Designing a small helical binder for a DUF4258 protein

How does a binder cover an oily surface when charged groups lie right beside it? Burying hydrocarbon is favorable, but taking water away from a charge is costly unless a polar partner replaces it. Our target, a DUF4258 domain-containing protein, poses this problem at a site where strands meet helices and nonpolar side chains mingle with glutamates and arginines.

The target sequence is: MEFETRYGPLYVTRHAIERWVQRTGRSELEMLGALSRAWRPSKRQLRRIRQREAGWSPRRILECDHAYFILKNGSIVTVYDKH

The starting design, a 77-residue minibinder, is: MSERYRRIRAQFVKSLEFVVRLYQDAVKRGDDEEARAEAAQVVRDLLAAFPEESGPNPEEYARLKKAVREVIRLIEA

Structure prediction before any mutation:
């Protein structure tokens, strides 16, 4: 289903929801709240993230307090925690 | 009503429906008061982000706000 963010609507897949719950321990409703507040990381922060997640660099990323949302073609395809 | 506003409003409604669906699923599971508070807050955040100036007039925005406040009331009831 689609959900509005600061950067336009994003499609939220069942897989992305499963990863959010699995990796953050937070509810689906908390995910939607986090998406509504999510921001784009700075270039410096993106460099740090990509050093940890090799081969991931061409995708767009949104950040919230608990996680990174990985974007492809207007969809959230997966979620990584910040640890 | 402009095509731009129509798209913005349609997307807002889809987002609102998503929140309500997740809230209703939580109620079916017998979830606690926390789901109620979370859902209401997400709806408030969606409304706060809605571009008030995108509509054709202030009366249209007032009508939207009233409908959204009713959704919040039903969640919190």
């Amino acid at each position: 289903m689609e959900f509005e963010t600061r950067y336009g609507p994003l499609y939220v897949t069942r897989h992305a929801i499963e990863r959010w719950v699995q990796r953050t321990g937070r509810s689906e409703l908390e995910m939607l709240g986090a998406l509504s507040r999510a921001w784009r990381p700075s270039k410096r922060q993106l460099r740090r993230i990509r050093q940890r997640e090799a081969g991931w660099s061409p995708r767009r990323i949104l950040e919230c307090d608990h996680a990174y949302f990985i974007l492809k073609n207007g969809s959230i395809v997966t979620v990584y925690d910040k640890h | 009503m402009s095509e731009r506003y129509r798209r913005i409003r349609a997307q807002f409604v889809k987002s609102l429906e998503f929140v309500v669906r997740l809230y209703q699923d939580a109620v079916k599971r017998g979830d606690d008061e926390e789901a109620r508070a979370e859902a209401a807050q997400v709806v408030r955040d969606l409304l706060a982000a809605f571009p008030e100036e995108s509509g054709p007039n202030p009366e249209e925005y007032a009508r939207l706000k009233k409908a959204v406040r009713e959704v919040i009331r039903l969640i919190e009831a």

The binder presents its first two helices to the site, and each variant is made from the best design so far, the working design. All structures here are computed, and every effect on binding is estimated from those models rather than measured.

What happens when P56L replaces a proline in a binder loop? The mutation is predicted to be helpful, and it enters the working design. Neither proline nor leucine keeps steady contact with the target, although binder L46 now rests against target E4. A less constrained loop may let the second helix settle differently, but the contacts offer no direct explanation.

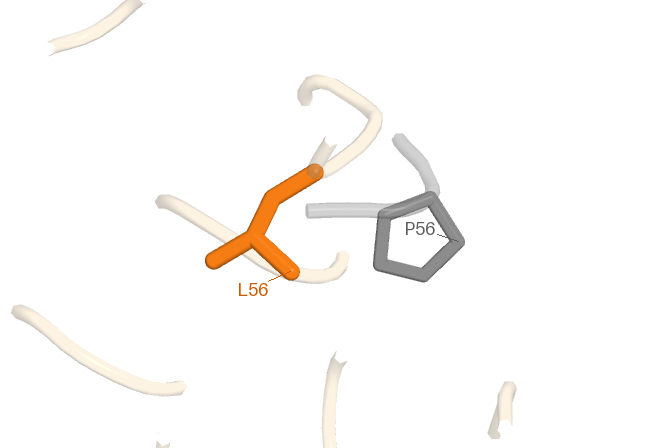
P56L, with the old binder laid onto the new pose, shows the old side chain in gray and the new in orange; target residues, blue in close-ups, are too distant to draw. In every panel, a dashed line is a polar contact in that particular model; only those that persist from model to model count as bonds in the text.

What about F18W in the first helix, with D45Q in the second? This variant is a poorer predicted binder. Tryptophan keeps the phenylalanine's contacts with target M1, F3, V12, I17 and L32, reaches E2 and hydrogen-bonds to E28. Glutamine, however, touches target R37 without the aspartate's salt bridge, and binder K14 and E38 lose their polar links to target E2 and S27. These losses may outweigh the gains, though neither mutation can be blamed alone.

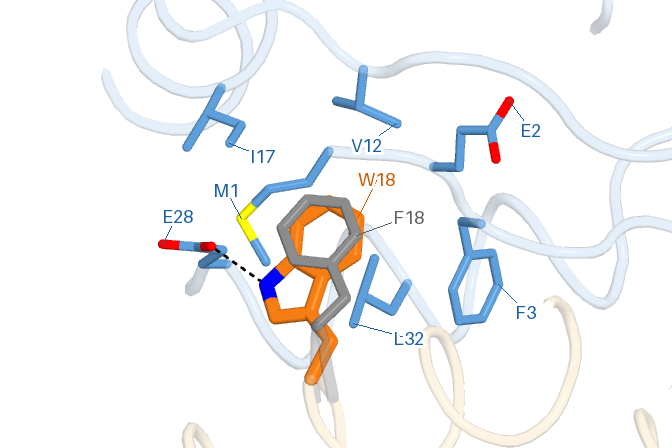
F18W among target M1, E2, F3, V12, I17, E28 and L32.

Does lengthening a side chain in the second helix, through A49M, change anything? Predicted binding stays about the same, so alanine remains. It only grazes target R6 and S36, whereas methionine lies against E4, T5, R6 and S36. Touching more of the target need not improve a design.

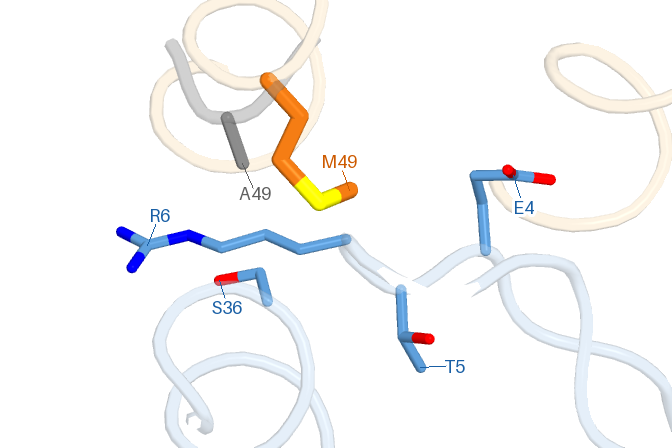
A49M beside target E4, T5, R6 and S36.

How do the neighboring mutations D45N and L46M fare in that helix? They are expected to reduce affinity greatly. Neutral asparagine gives up the salt bridge to target R37 and hardly reaches the surface, while methionine keeps the leucine's contact with target F3 but not E4. The lost charge is a plausible cause, though methionine may contribute.

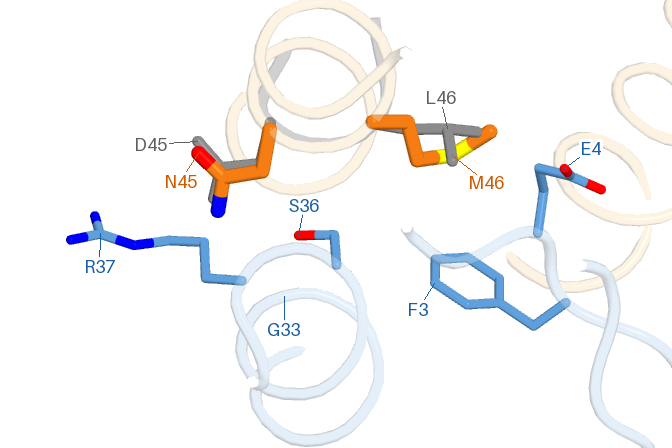
D45N and L46M with target F3, E4, G33, S36 and R37.

What follows from S15V and E38Q, one in each helix? The predicted effect is strongly negative, and the binder can no longer be placed reliably. In the working design, S15 touches target F3 and hydrogen-bonds to the backbone of E4, while binder E38 hydrogen-bonds to target S27. Glutamine could in principle keep such a bond and valine's side chain cannot, so suspicion falls on S15V, without proof.

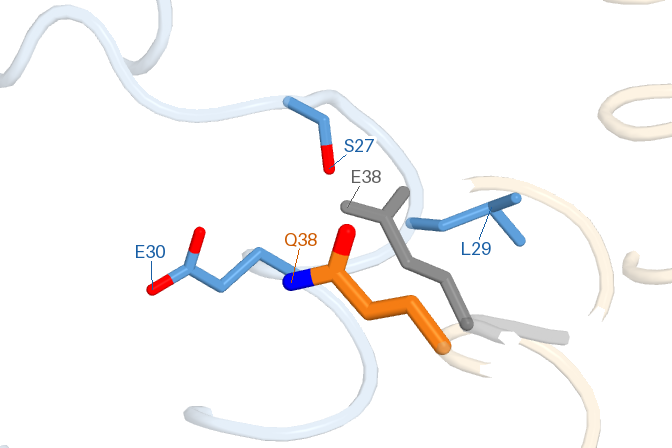
E38Q, laid onto the earlier pose, near target S27, L29 and E30.

And if the first helix takes F18L and L22K? The variant is predicted to bind far more weakly, with no trustworthy bound arrangement. Binder F18 and L22 normally share target L32, and L22 also covers target E28 and L29. Shrinking one while charging the other probably disrupts this largely nonpolar patch.

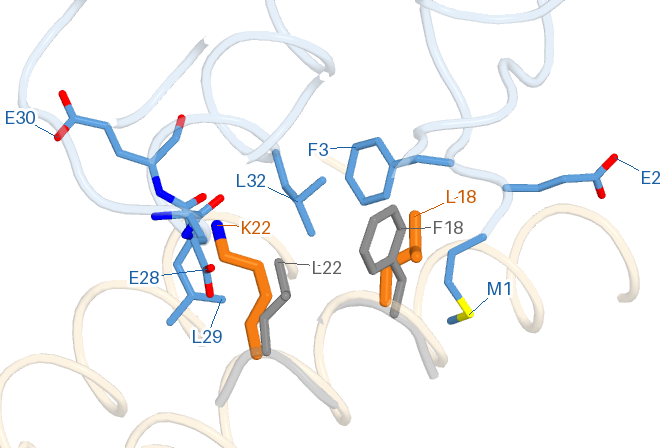
F18L and L22K, laid onto the earlier pose, near target M1, F3, E28, L29 and L32.

What does a positive charge do earlier in that helix, at Q11R? It is predicted to be harmless but brings no advantage, and is not kept. Glutamine already touches target E4 in this model, and arginine adds a salt bridge to it. Perhaps the attraction only repays the cost of displacing water.

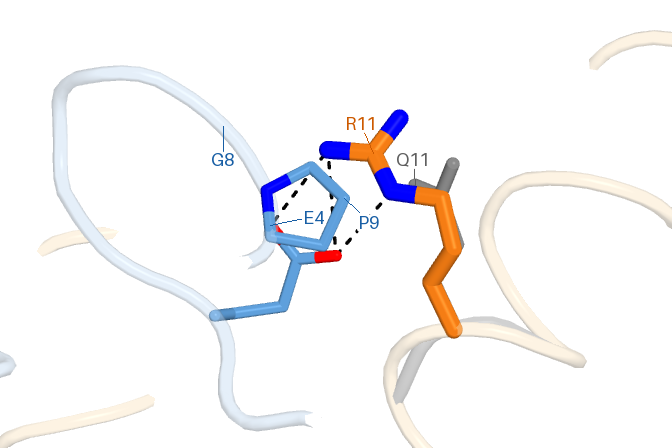
Q11R beside target E4, G8 and P9.

What of a negative charge one turn along, S15E? This is predicted to be very harmful, leaving the binder's position uncertain. Serine's small hydroxyl bonds to the target backbone at E4. Glutamate is longer, cannot ordinarily donate that bond and would bring its charge near target E2 and E4, any of which might explain the result.

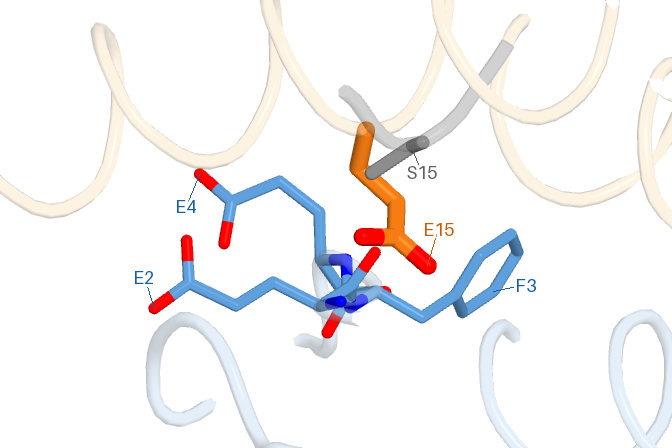
S15E, laid onto the earlier pose, against target E2, F3 and E4.

How does V19I in the first helix combine with E34R in the second? The pair is expected to enhance affinity, and both join P56L in the working design. Valine only brushes target F3, L29 and L32, whereas isoleucine, one carbon larger, settles against F3. Binder E34 has no steady partner, but arginine forms a salt bridge with target E30. Binder A49 also gains contact with target S36. Better packing, better charge matching or both may be responsible.

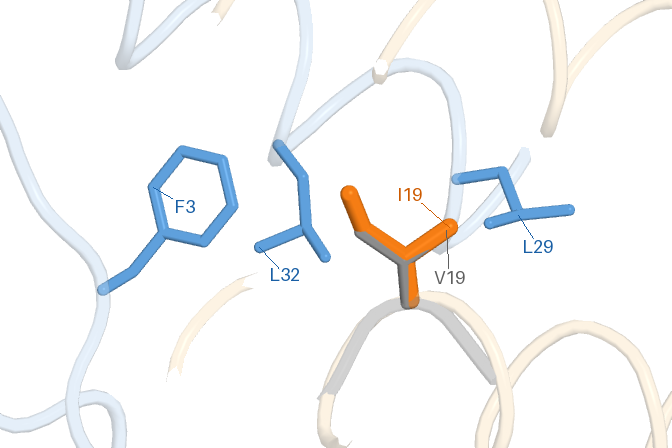
V19I with target F3, L29 and L32.

Does exchanging isomers matter, as in L22I on the first helix? Here the predicted effect is negative. Both side chains touch target E28, L29 and L32, although binder A49 loses its contact with target S36. The local contacts do not explain the difference; branching nearer the backbone may alter how the helix sits.

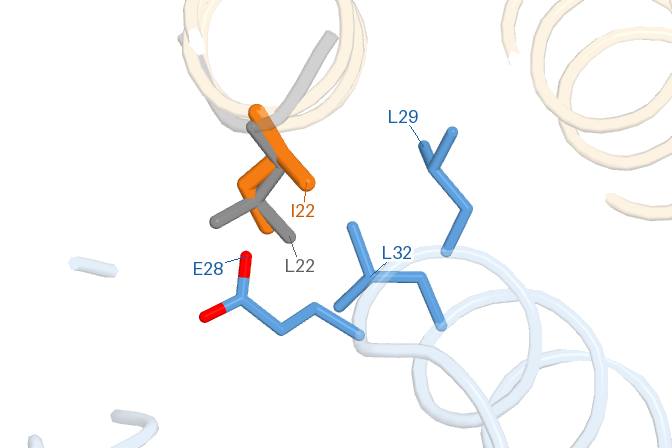
L22I against target E28, L29 and L32.

What if Q11R returns, accompanied by F18V in the same helix? This variant is predicted to bind more weakly. Position 11 trades a contact with target P9 for the salt bridge to E4. Valine retains only target M1, abandoning F3, V12, I17 and L32, and binder R21 and R29 lose hold of target M1 and E28, respectively. The new ion pair apparently cannot cover these losses.

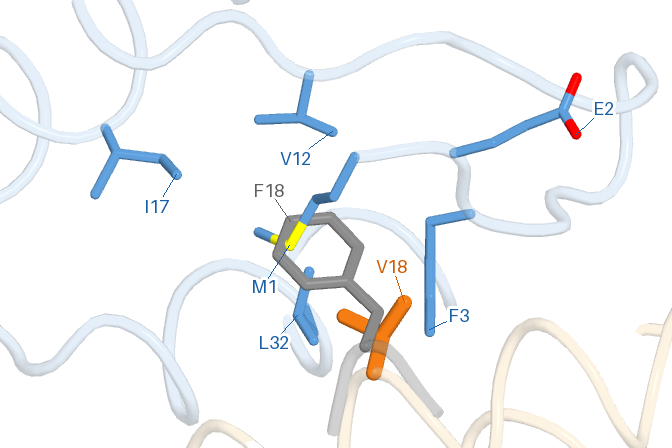
F18V with target M1, E2, F3, V12, I17 and L32.

What would you expect from A26L in the first helix and F50I in a loop? Together they are predicted to be harmful. Leucine reaches target L29, which alanine does not, but binder A39 loses that same partner, so one contact may simply displace another. Neither residue at position 50 steadily touches the target, and any effect there may act through the binder's own fold.

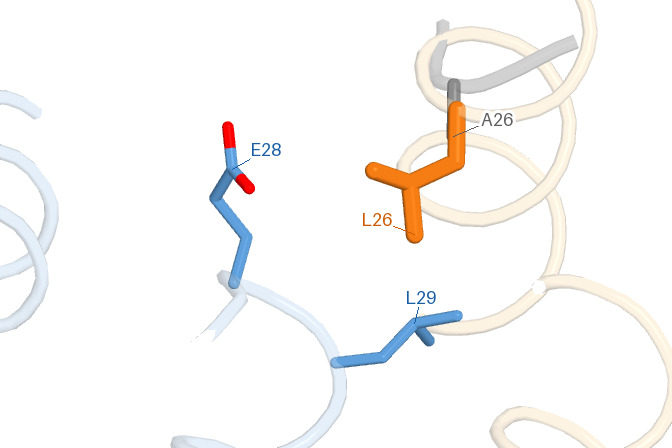
A26L near target E28 and L29.

How does the second helix take A35V with A39R? The result is a much poorer predicted binder, with no dependable placement on the target. Both alanines face target L29, A39 closely and A35 only marginally. Larger side chains, especially a charged one, probably crowd that leucine.

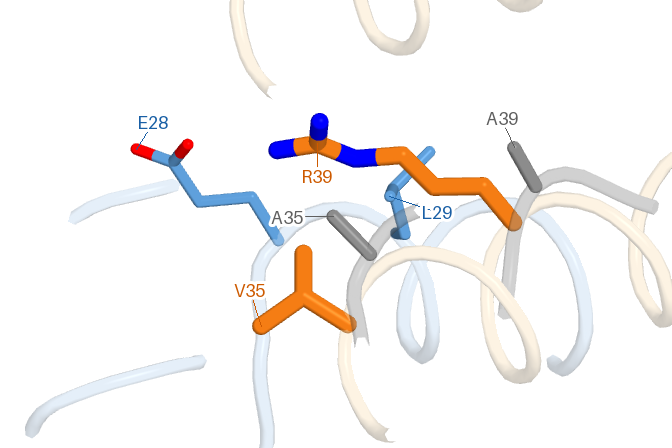
A35V and A39R, laid onto the earlier pose, beside target E28 and L29.

What does F18V do by itself? It is expected to reduce affinity. Again valine reaches only target M1, and binder R21 and R29 lose their partners, while binder Q11 leaves target P9. This mutation therefore suffices for a predicted loss without Q11R, probably because valine is too short to fill the space the ring occupies.

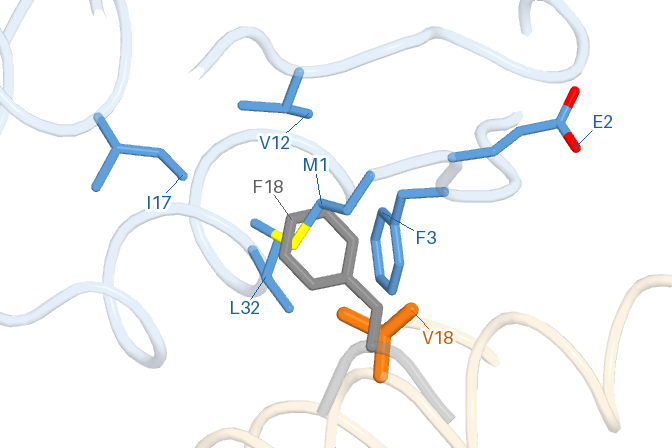
F18V alone, among target M1, E2, F3, V12, I17 and L32.

Where do E17S in the first helix and D45P in the second lead? Their predicted effect is severely negative, and no convincing complex emerges. Binder E17 merely skims target M1, whereas binder D45 pairs with target R37. Proline is the likelier culprit, since it both removes that charge and interrupts a helix's backbone hydrogen bonding.

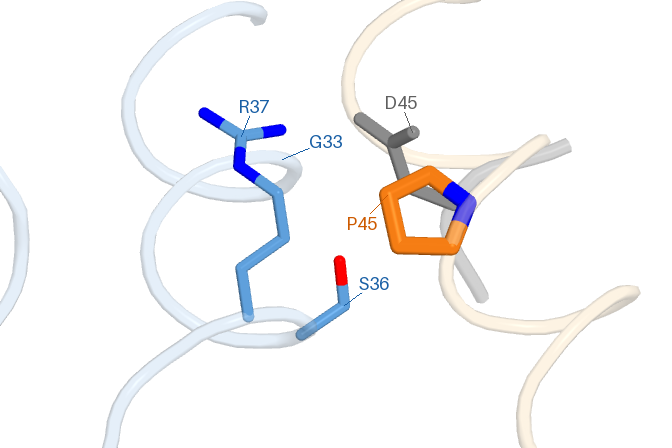
D45P, laid onto the earlier pose, near target G33, S36 and R37.

What comes of S15T and R29Q, both in the first helix? The variant is predicted to bind much more weakly. Threonine preserves serine's contact with target F3 and its bond to the E4 backbone, but glutamine loses the salt bridge to target E28. Binder V42, L46 and A49 also lose contact with target L29, F3 and S36, respectively. The added methyl, the missing charge or both may shift the binder.

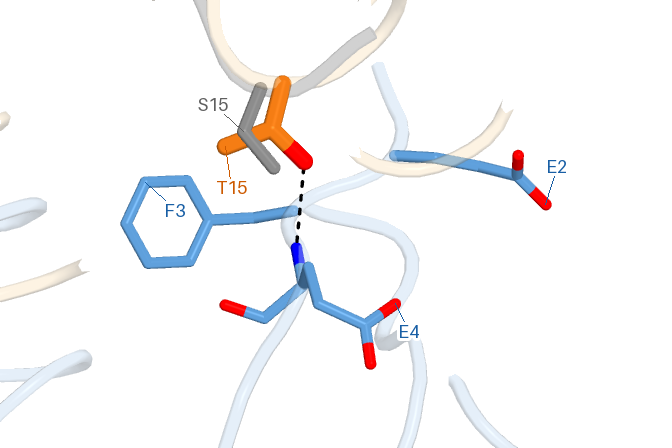
S15T beside target E2, F3 and E4.

Suppose F18L is paired with its neighbor I19M: what then? The combination is predicted to be harmless, with no clear gain, and the working design stands. Leucine keeps all the ring's partners except target I17, while position 19 moves from target F3 to L29 and L32. Binder A39 and V42 lose some packing, and D45 gains contact with target G33. The nonpolar center seems able to rearrange, which suggests that lysine is the larger problem in the earlier F18L and L22K pair.

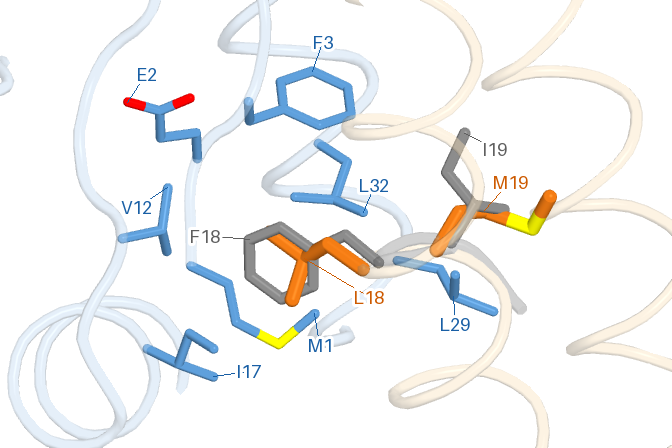
F18L and I19M among target M1, F3, V12, I17, L29 and L32.

How about L22P with R29K, farther along that helix? They are expected to reduce affinity sharply, and the modelled complex is too uncertain to interpret. Lysine keeps the charge that arginine offers target E28. Proline, however, removes the leucine covering target E28, L29 and L32 and may distort the helix, making it the more probable cause.

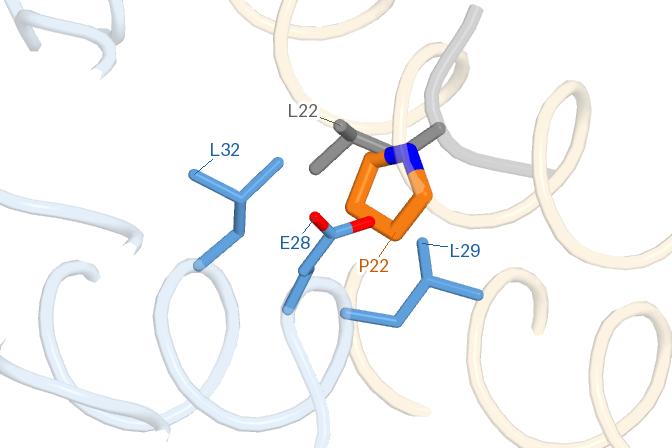
L22P, laid onto the earlier pose, near target E28, L29 and L32.

What does I19S do on its own in the first helix? It is predicted to be highly harmful, and the binder finds no well-defined seat. Isoleucine rests on the ring of target F3. A small polar serine presumably leaves a gap and an unsatisfied hydroxyl where valine, isoleucine and methionine all supply nonpolar surface.

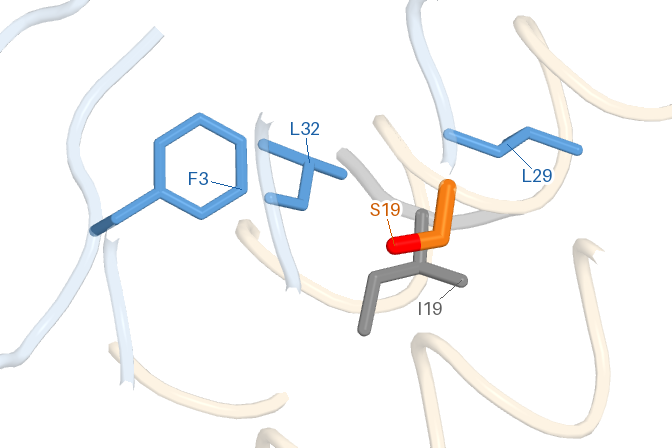
I19S with target F3, L29 and L32.

The best design overall carries P56L, V19I and E34R and is a far better predicted binder than the start, with a confidently modelled interface. Its sequence is: MSERYRRIRAQFVKSLEFIVRLYQDAVKRGDDERARAEAAQVVRDLLAAFPEESGLNPEEYARLKKAVREVIRLIEA

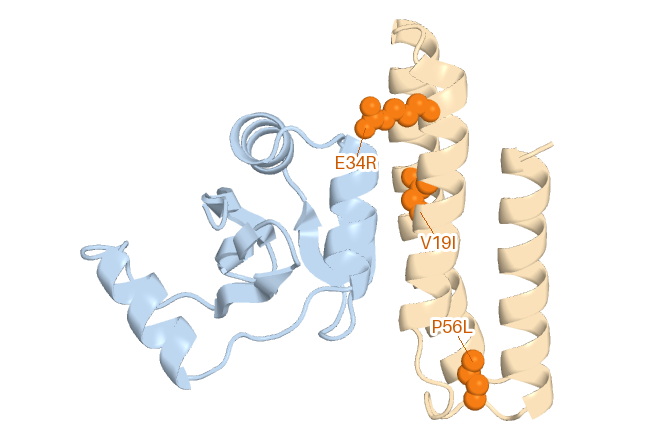
The whole final complex, with the target pale blue, the binder pale orange and side chains that differ from the start as orange spheres.

So what does this target want? The predictions favor a nonpolar center, with binder F18, I19, L22, V42 and L46 covering the surface around target F3, L29 and L32. Position 18 needs reach: phenylalanine serves, as does leucine alongside M19, while valine falls short. Position 19 should stay hydrophobic, and position 22 prefers leucine to isoleucine. Small side chains appear best at 15, where serine bonds to the target backbone, and at 35 and 39, facing target L29. Away from the interface, leucine is favored over proline at 56.

Around the center, the predictions favor complementary charges, with binder K14, R29, R34 and D45 opposite target E2, E28, E30 and R37, although the evidence comes from paired mutations and K14 itself is never varied. They argue against new charges or polar groups in the center, prolines in the contacting helices, and assuming that an extra contact at the edge will improve the design.